The target is a jacalin-type lectin domain-containing protein from Laurasiatheria.

Target sequence: MLPWLTVALLWSPTCWAQQVYGPGGGTYFSTSRDFQNDITGIRVFIGPLGLIKSIQVRFGSSWSEKYGAPGGTPQEFLLQPGEYITRVDGSYKIFLRHLVIYTSYGHDATFGENGGRSFSAFPDGSEKVLTGVFGQHKPLGISSIGFDWDYPIVDP

Starting minibinder sequence: QPPFLSPQDQRQQQQQQQEILQKLRDLEQDFLRAVRDIAGKTKDPDERDRYVQAAFREFLAIAKEL

Computed backbone of the complex, before any changes:
Amino acid sequence: MLPWLTVALLWSPTCWAQQVYGPGGGTYFSTSRDFQNDITGIRVFIGPLGLIKSIQVRFGSSWSEKYGAPGGTPQEFLLQPGEYITRVDGSYKIFLRHLVIYTSYGHDATFGENGGRSFSAFPDGSEKVLTGVFGQHKPLGISSIGFDWDYPIVDP
Amino acid sequence: QPPFLSPQDQRQQQQQQQEILQKLRDLEQDFLRAVRDIAGKTKDPDERDRYVQAAFREFLAIAKEL
């Protein structure tokens, strides 16, 4: 019997890349890491009051499906070759309201309108980059969001 | 307090009211879009009603910010 192992697995503090921000609830979503492609862009759909409706992530030359609630006006940021996302700040109320991405080339991009509770997401190692996004959504918005951090795919 | 407002202040107050109404109208359209999406994706009427009721409560909670 290994009850502490079971508790440790259930209670194990995941790496910061697996923290979840927001009150949650609704339908789960997760981007799959493309083992052949790094993230090359992000597209965020902005609704009323800066409400973040949904997100798409670009892997290589292809966009993921849209994760989240319907609607909103798209706003996108494309990374340059060799550029990676290294930090994400944001804020939420009952739904995600604001995201700011920061890149390895010193660029940033802002989506939505800051409001509610703020968060900062970054990896536990300085060489790790954003490799995925996950969370939950309800009919009107993204109710929780989290970020996967890992080393970039080796292709100098 | 209308009796003490200058004409400039009255115009600014009306502009703010129009901005709030536009935001509410946009939010209403967003809610209606969510309802149409639920109707297209959910075939069980009881499940559909639950999702619409949840979306309406979400709409009201967001509208309170205005």

All structures and binding effects described here are computed, not measured.

The first variant changes the binder's E to L at position 58 and L to F at position 66. E58, in helix 2, lies against target F95, K138 and L140 and hydrogen-bonds to the L140 backbone, while L66, in the terminal loop, touches target L49. In predicted binding, the pair ranks far below the starting design, which remains the baseline. No reliable bound structure emerges. Losing the hydrogen bond may matter, but the two mutations cannot be separated.

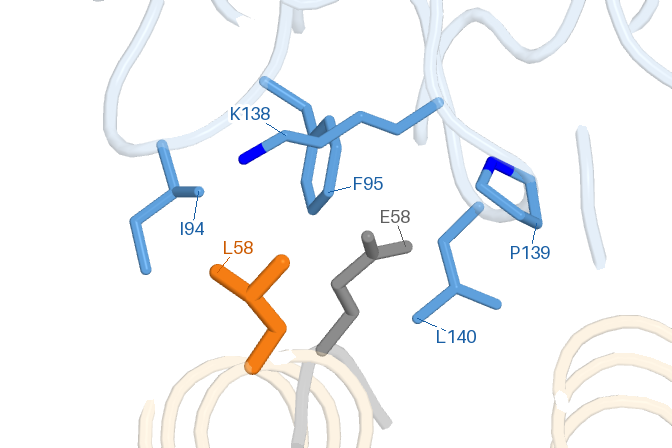
E to L at position 58 near target F95, K138 and L140, with the old side chain gray, the new one orange and target residues blue. Here and below, any dashes link polar atoms that lie close in one sampled model; the text follows the consensus of the predictions, so the two can differ.

The second variant changes only E to M at position 58, beside target F95, K138 and L140. Predicted affinity falls sharply from the baseline, and the binder's placement is again uncertain. Methionine has similar reach but no carboxylate, which suggests that hydrophobic packing cannot replace an acid next to K138.

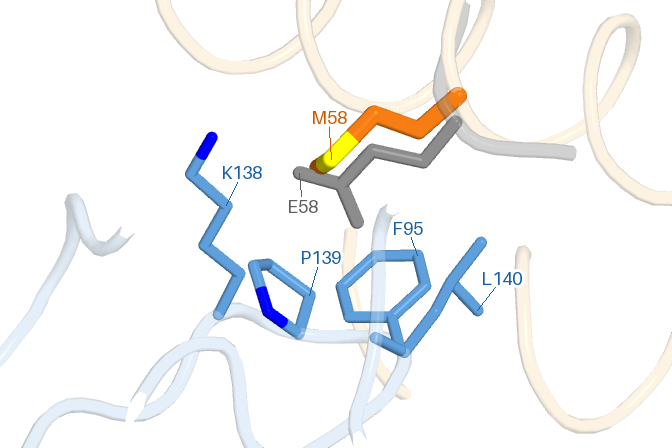
E to M at position 58, with target F95, K138, P139 and L140.

In helix 1, the next mutation is D to E at position 37, where the aspartate rests on target P70. It is expected to weaken binding and is not kept. E37 has the same charge and still touches P70, so the contacts do not explain the loss.

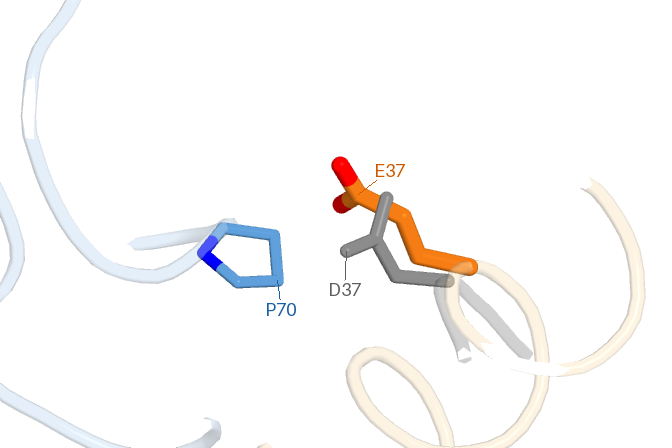
D to E at position 37, with target P70.

The following variant combines K to G at position 23 with E to Y at position 58. K23, in helix 1, only grazes target L49, whereas E58 hydrogen-bonds to target L140. The combination produces much weaker predicted binding, with no dependable model of the complex. Glycine may destabilize the helix, and tyrosine again removes the acid at position 58, so either could be responsible.

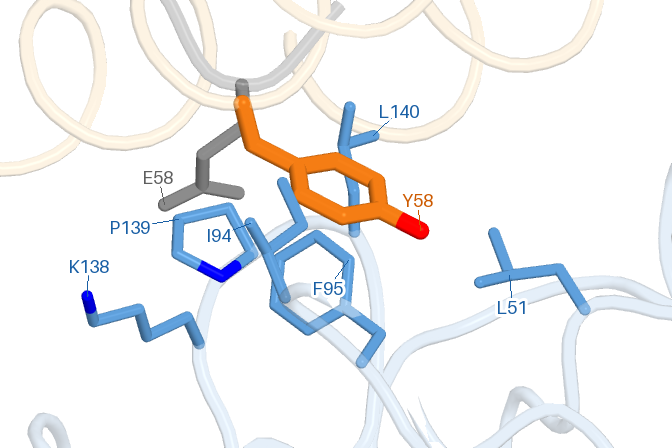
E to Y at position 58, overlaid on the earlier design's pose, with target I94, F95, K138 and L140.

Next comes I to L at position 62, in helix 2, where the isoleucine contacts only target F95. The binder with this mutation is predicted to outbind the baseline and replaces it. L62 reaches target L49, L51, I94 and F95. Binder L27 also gains L49, while binder D30 stops packing against target K53 but keeps their salt bridge. Leucine branches farther from the backbone than isoleucine, which probably fits it better to this hydrophobic patch.

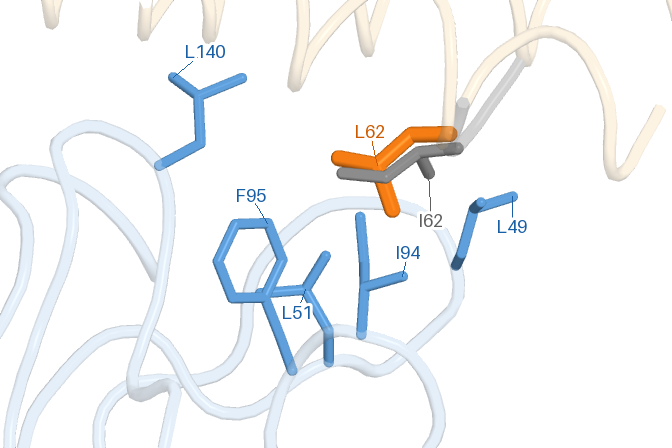
I to L at position 62, with target L49, L51, I94 and F95.

On this new baseline, a variant changes L to E at position 27, a helix 1 site that lies against target P48 and L49. Its computed standing is far below the baseline, and the binder has no well-defined position on the target. A charge pressed against these nonpolar residues would likely lose water without gaining a partner.

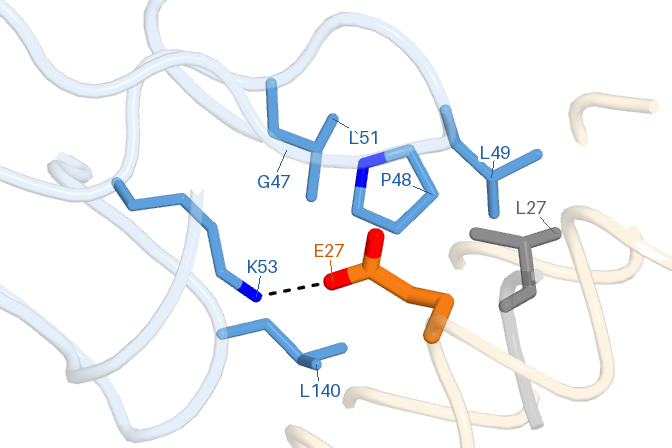
L to E at position 27, with target P48, L49, L51 and K53.

One helical turn along, the mutation is D to A at position 30. D30 touches target P48 and forms a salt bridge with target K53. Modelled affinity drops steeply, and no trustworthy pose remains. Alanine cannot pair with lysine, so the salt bridge appears to be an important anchor.

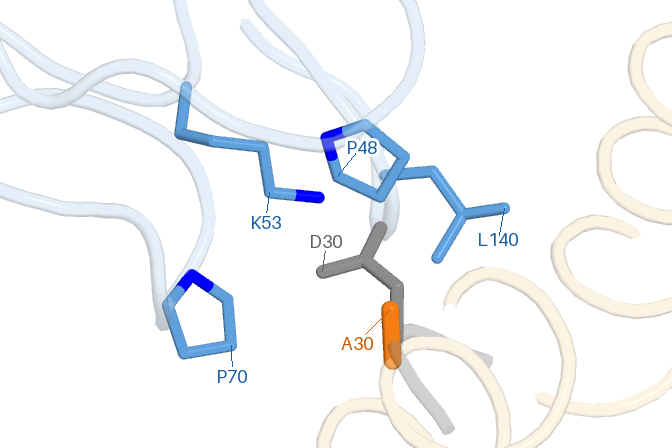
D to A at position 30, overlaid on the earlier design's pose, with target P48, K53 and P70.

Another variant changes K to Q at both positions 23 and 41 in helix 1. In the current baseline, K23 lies against target L49, and K41 has no persistent partner on the target. The pair is expected to weaken binding greatly and is dropped. Q23 still touches L49, Q41 stays clear of the target, and binder L66 gains contact with L49. These contacts offer no explanation.

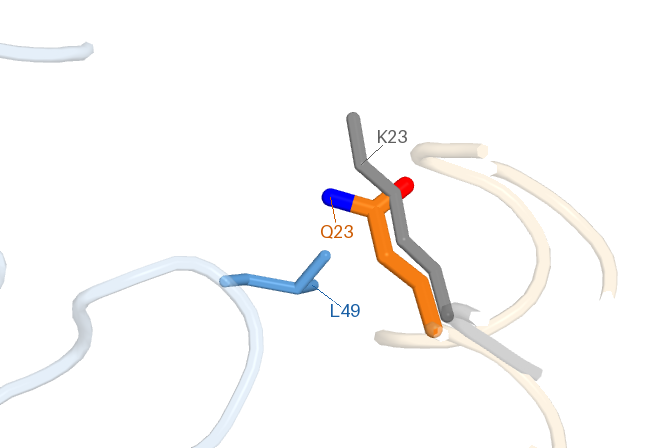
K to Q at position 23, with target L49.

The next variant pairs F to I at position 31, in helix 1, with Y to F at position 51, in helix 2. Binder F31 brushes target L140, and binder Y51 brushes target P139. The result is weaker predicted binding, so the baseline stands. I31 remains marginal, while F51 packs against P139. Binder D30, A54 and L66 gain packing, but R33 loses target P70, I38 loses target P139, and E65 loses its salt bridge to target K93. The rearrangement may cost more than it adds, though neither mutation can be singled out.

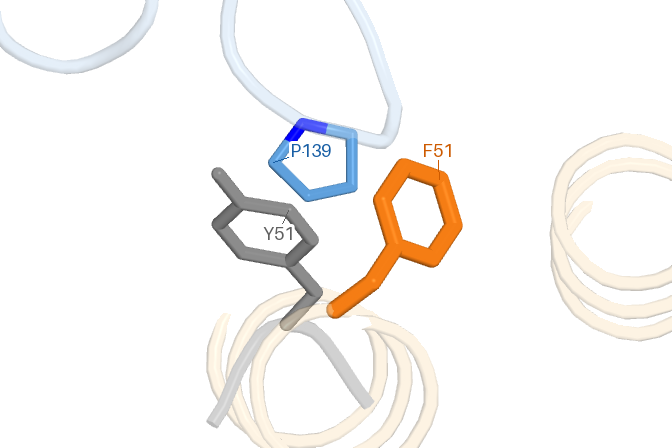
Y to F at position 51, with target P139.

Two neighbors in helix 2 change next: E to D at position 58 and F to H at position 59. E58 now contacts target F95, K138, P139 and L140, including its backbone hydrogen bond, while F59 only skims L140. This binder is predicted to outbind the baseline, and both mutations are carried forward. D58 keeps F95 and trades the other contacts for a salt bridge with K138, while H59 remains peripheral. Binder D30 regains packing on target K53, and binder L66 on target L49. The new charge pair is a plausible cause, but H59 may contribute.

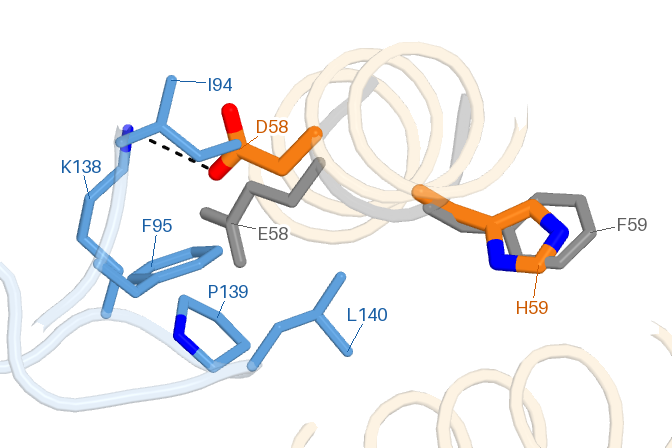
E to D at position 58 and F to H at position 59, with target F95, K138, P139 and L140.

The subsequent mutation is A to Q at position 54, a helix 2 site with no lasting target contact. In computed binding, it stands about level with the baseline and is not adopted. Q54 reaches target K138, but a neutral side chain against an exposed lysine probably adds little.

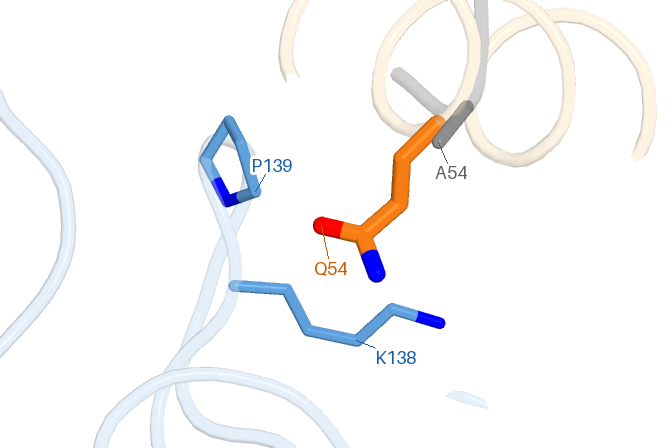
A to Q at position 54, with target K138 and P139.

Back in helix 1, a variant changes D to F at position 30, where the aspartate touches target P48 and K53 and pairs with the lysine's charge. Predicted affinity is greatly diminished. F30 keeps both packing contacts and adds target G71 and G72, but cannot form the salt bridge. Taken with the alanine result, this suggests that charge matters more here than contact area.

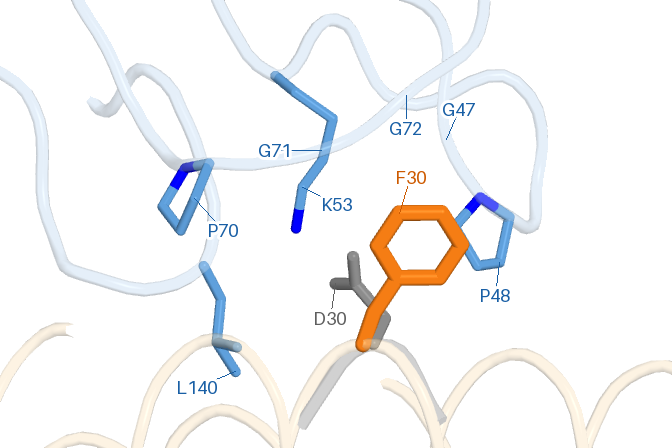
D to F at position 30, with target P48, K53, G71 and G72.

The next pair is I to L at position 38 and Y to Q at position 51. Binder I38, in helix 1, rests on target P139, while binder Y51 has no stable contact in this baseline. Binding is expected to stay essentially unchanged, and neither mutation is kept. L38 preserves the P139 contact and Q51 makes none, consistent with tolerance at this edge of the interface.

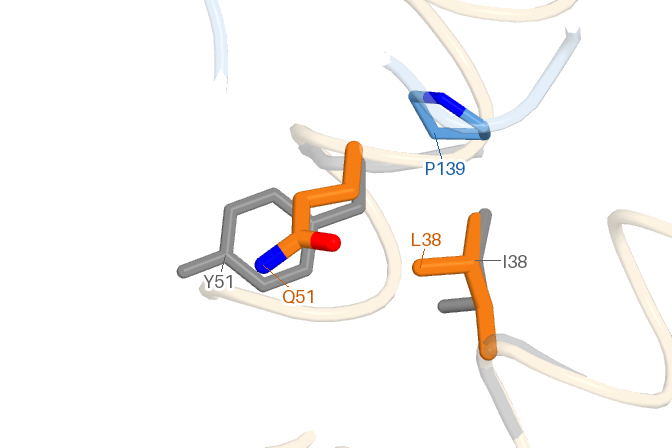
I to L at position 38 and Y to Q at position 51, with target P139.

A further variant changes D to Y at position 37, next to target P70. It produces roughly unaltered predicted binding, leaving the baseline in place. Y37 spans target P70 and P139, and binder A34 gains target L140, but binder D30 and A55 lose packing on target K53 and P139, respectively. Gains and losses may cancel. Because tyrosine is tolerated, size alone is unlikely to explain the earlier glutamate result.

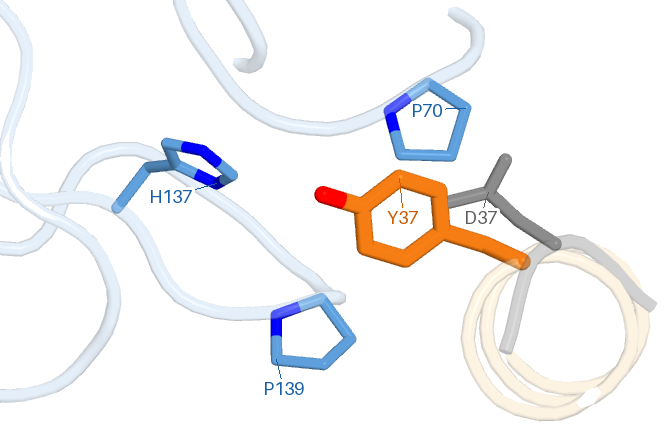
D to Y at position 37, with target P70, H137 and P139.

At the binder's C-terminus, the mutations are E to K at position 65 and L to A at position 66. E65 forms salt bridges with target K93 and R97, and both binder residues touch target L49. This binder is predicted to underperform the baseline by a wide margin, and its bound position is unresolved. Lysine probably repels the two basic residues, while alanine offers L49 less surface. Their separate effects are unknown.

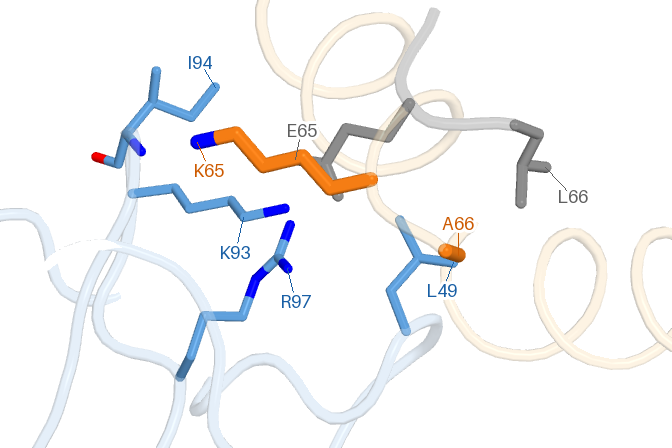
E to K at position 65 and L to A at position 66, overlaid on the earlier design's pose, with target L49, K93 and R97.

Another variant joins Q to S at position 8, in helix 1, with A to Q at position 54. Neither original residue consistently contacts the target. The pair ranks about even with the baseline in modelled binding and is set aside. S8 stays off the interface and Q54 again meets target K138, so the serine appears to add nothing.

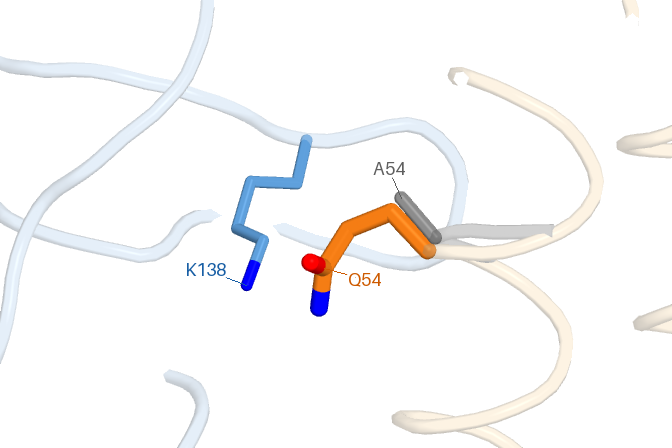
A to Q at position 54, with target K138.

K to Q at position 41, a site without a regular target contact, is then tested alone. Predicted affinity is about the same, and the baseline is retained. Q41 also stays away from the target. This points to position 23 as the source of the earlier loss from the two lysine mutations, although the baseline has since changed.

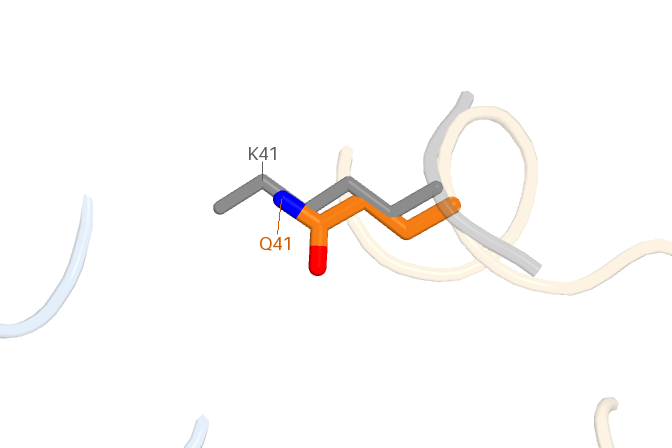
K to Q at position 41, with no target residue close enough to be drawn.

In helix 2, a variant changes L to F at position 62, where the leucine sits among target L49, L51, I94 and F95. The mutation is expected to weaken binding severely and is discarded. F62 gains target P48 but loses I94, and binder E65 now only packs against target K93 instead of forming a salt bridge with it. The rigid ring probably fits the patch poorly and disturbs the nearby charge pair.

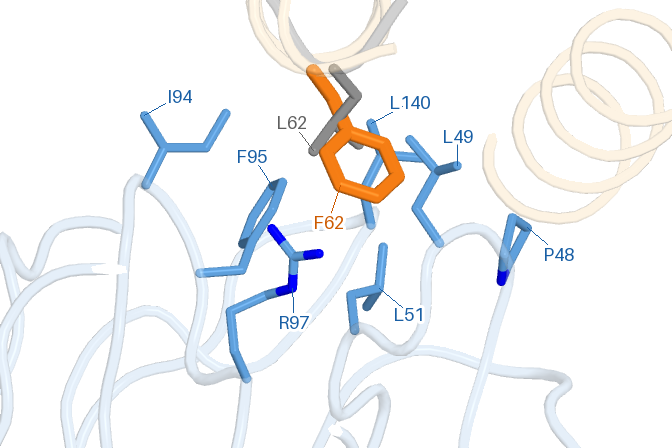
L to F at position 62, with target P48, L49, L51, I94 and F95.

The best design overall carries I to L at position 62, E to D at position 58 and F to H at position 59. It is predicted to bind far better than the starting design, and its interface is modelled with confidence.

Final sequence: QPPFLSPQDQRQQQQQQQEILQKLRDLEQDFLRAVRDIAGKTKDPDERDRYVQAAFRDHLALAKEL

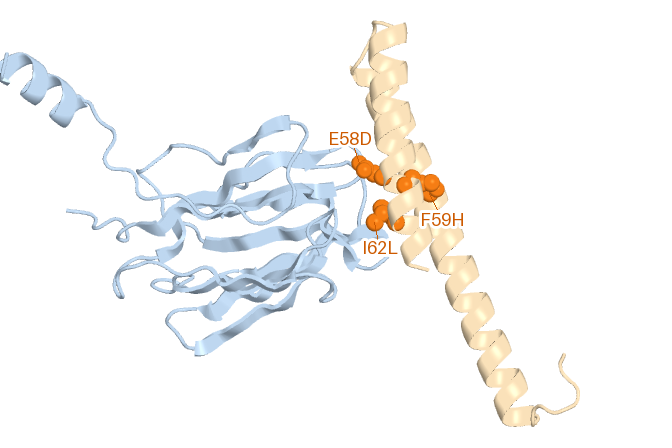
The whole final complex, with the target pale blue, the binder pale orange and the side chains that differ from the start as orange spheres.

For this target, the predictions favor well-fitted hydrophobic contacts flanked by acids. Binder position 62 prefers leucine to isoleucine or phenylalanine against target L49, L51, I94 and F95, and position 27 favors leucine over a charged residue against target P48 and L49. Acids are favored at binder position 30 for target K53, at position 58 for target K138, and at position 65 for target K93 and R97. The support for D58 over glutamate, and for E65, comes only from paired mutations with H59 and A66, respectively.

The predictions also favor keeping binder K23 and L66 near target L49, though neither is tested alone. The tested changes at binder positions 8, 38, 41 and 54 appear tolerated, and position 37 accepts tyrosine but not glutamate. The main things to avoid are removing or reversing the anchoring charges, placing a charge or a bulky ring in the hydrophobic patch, and trading a salt bridge for extra packing.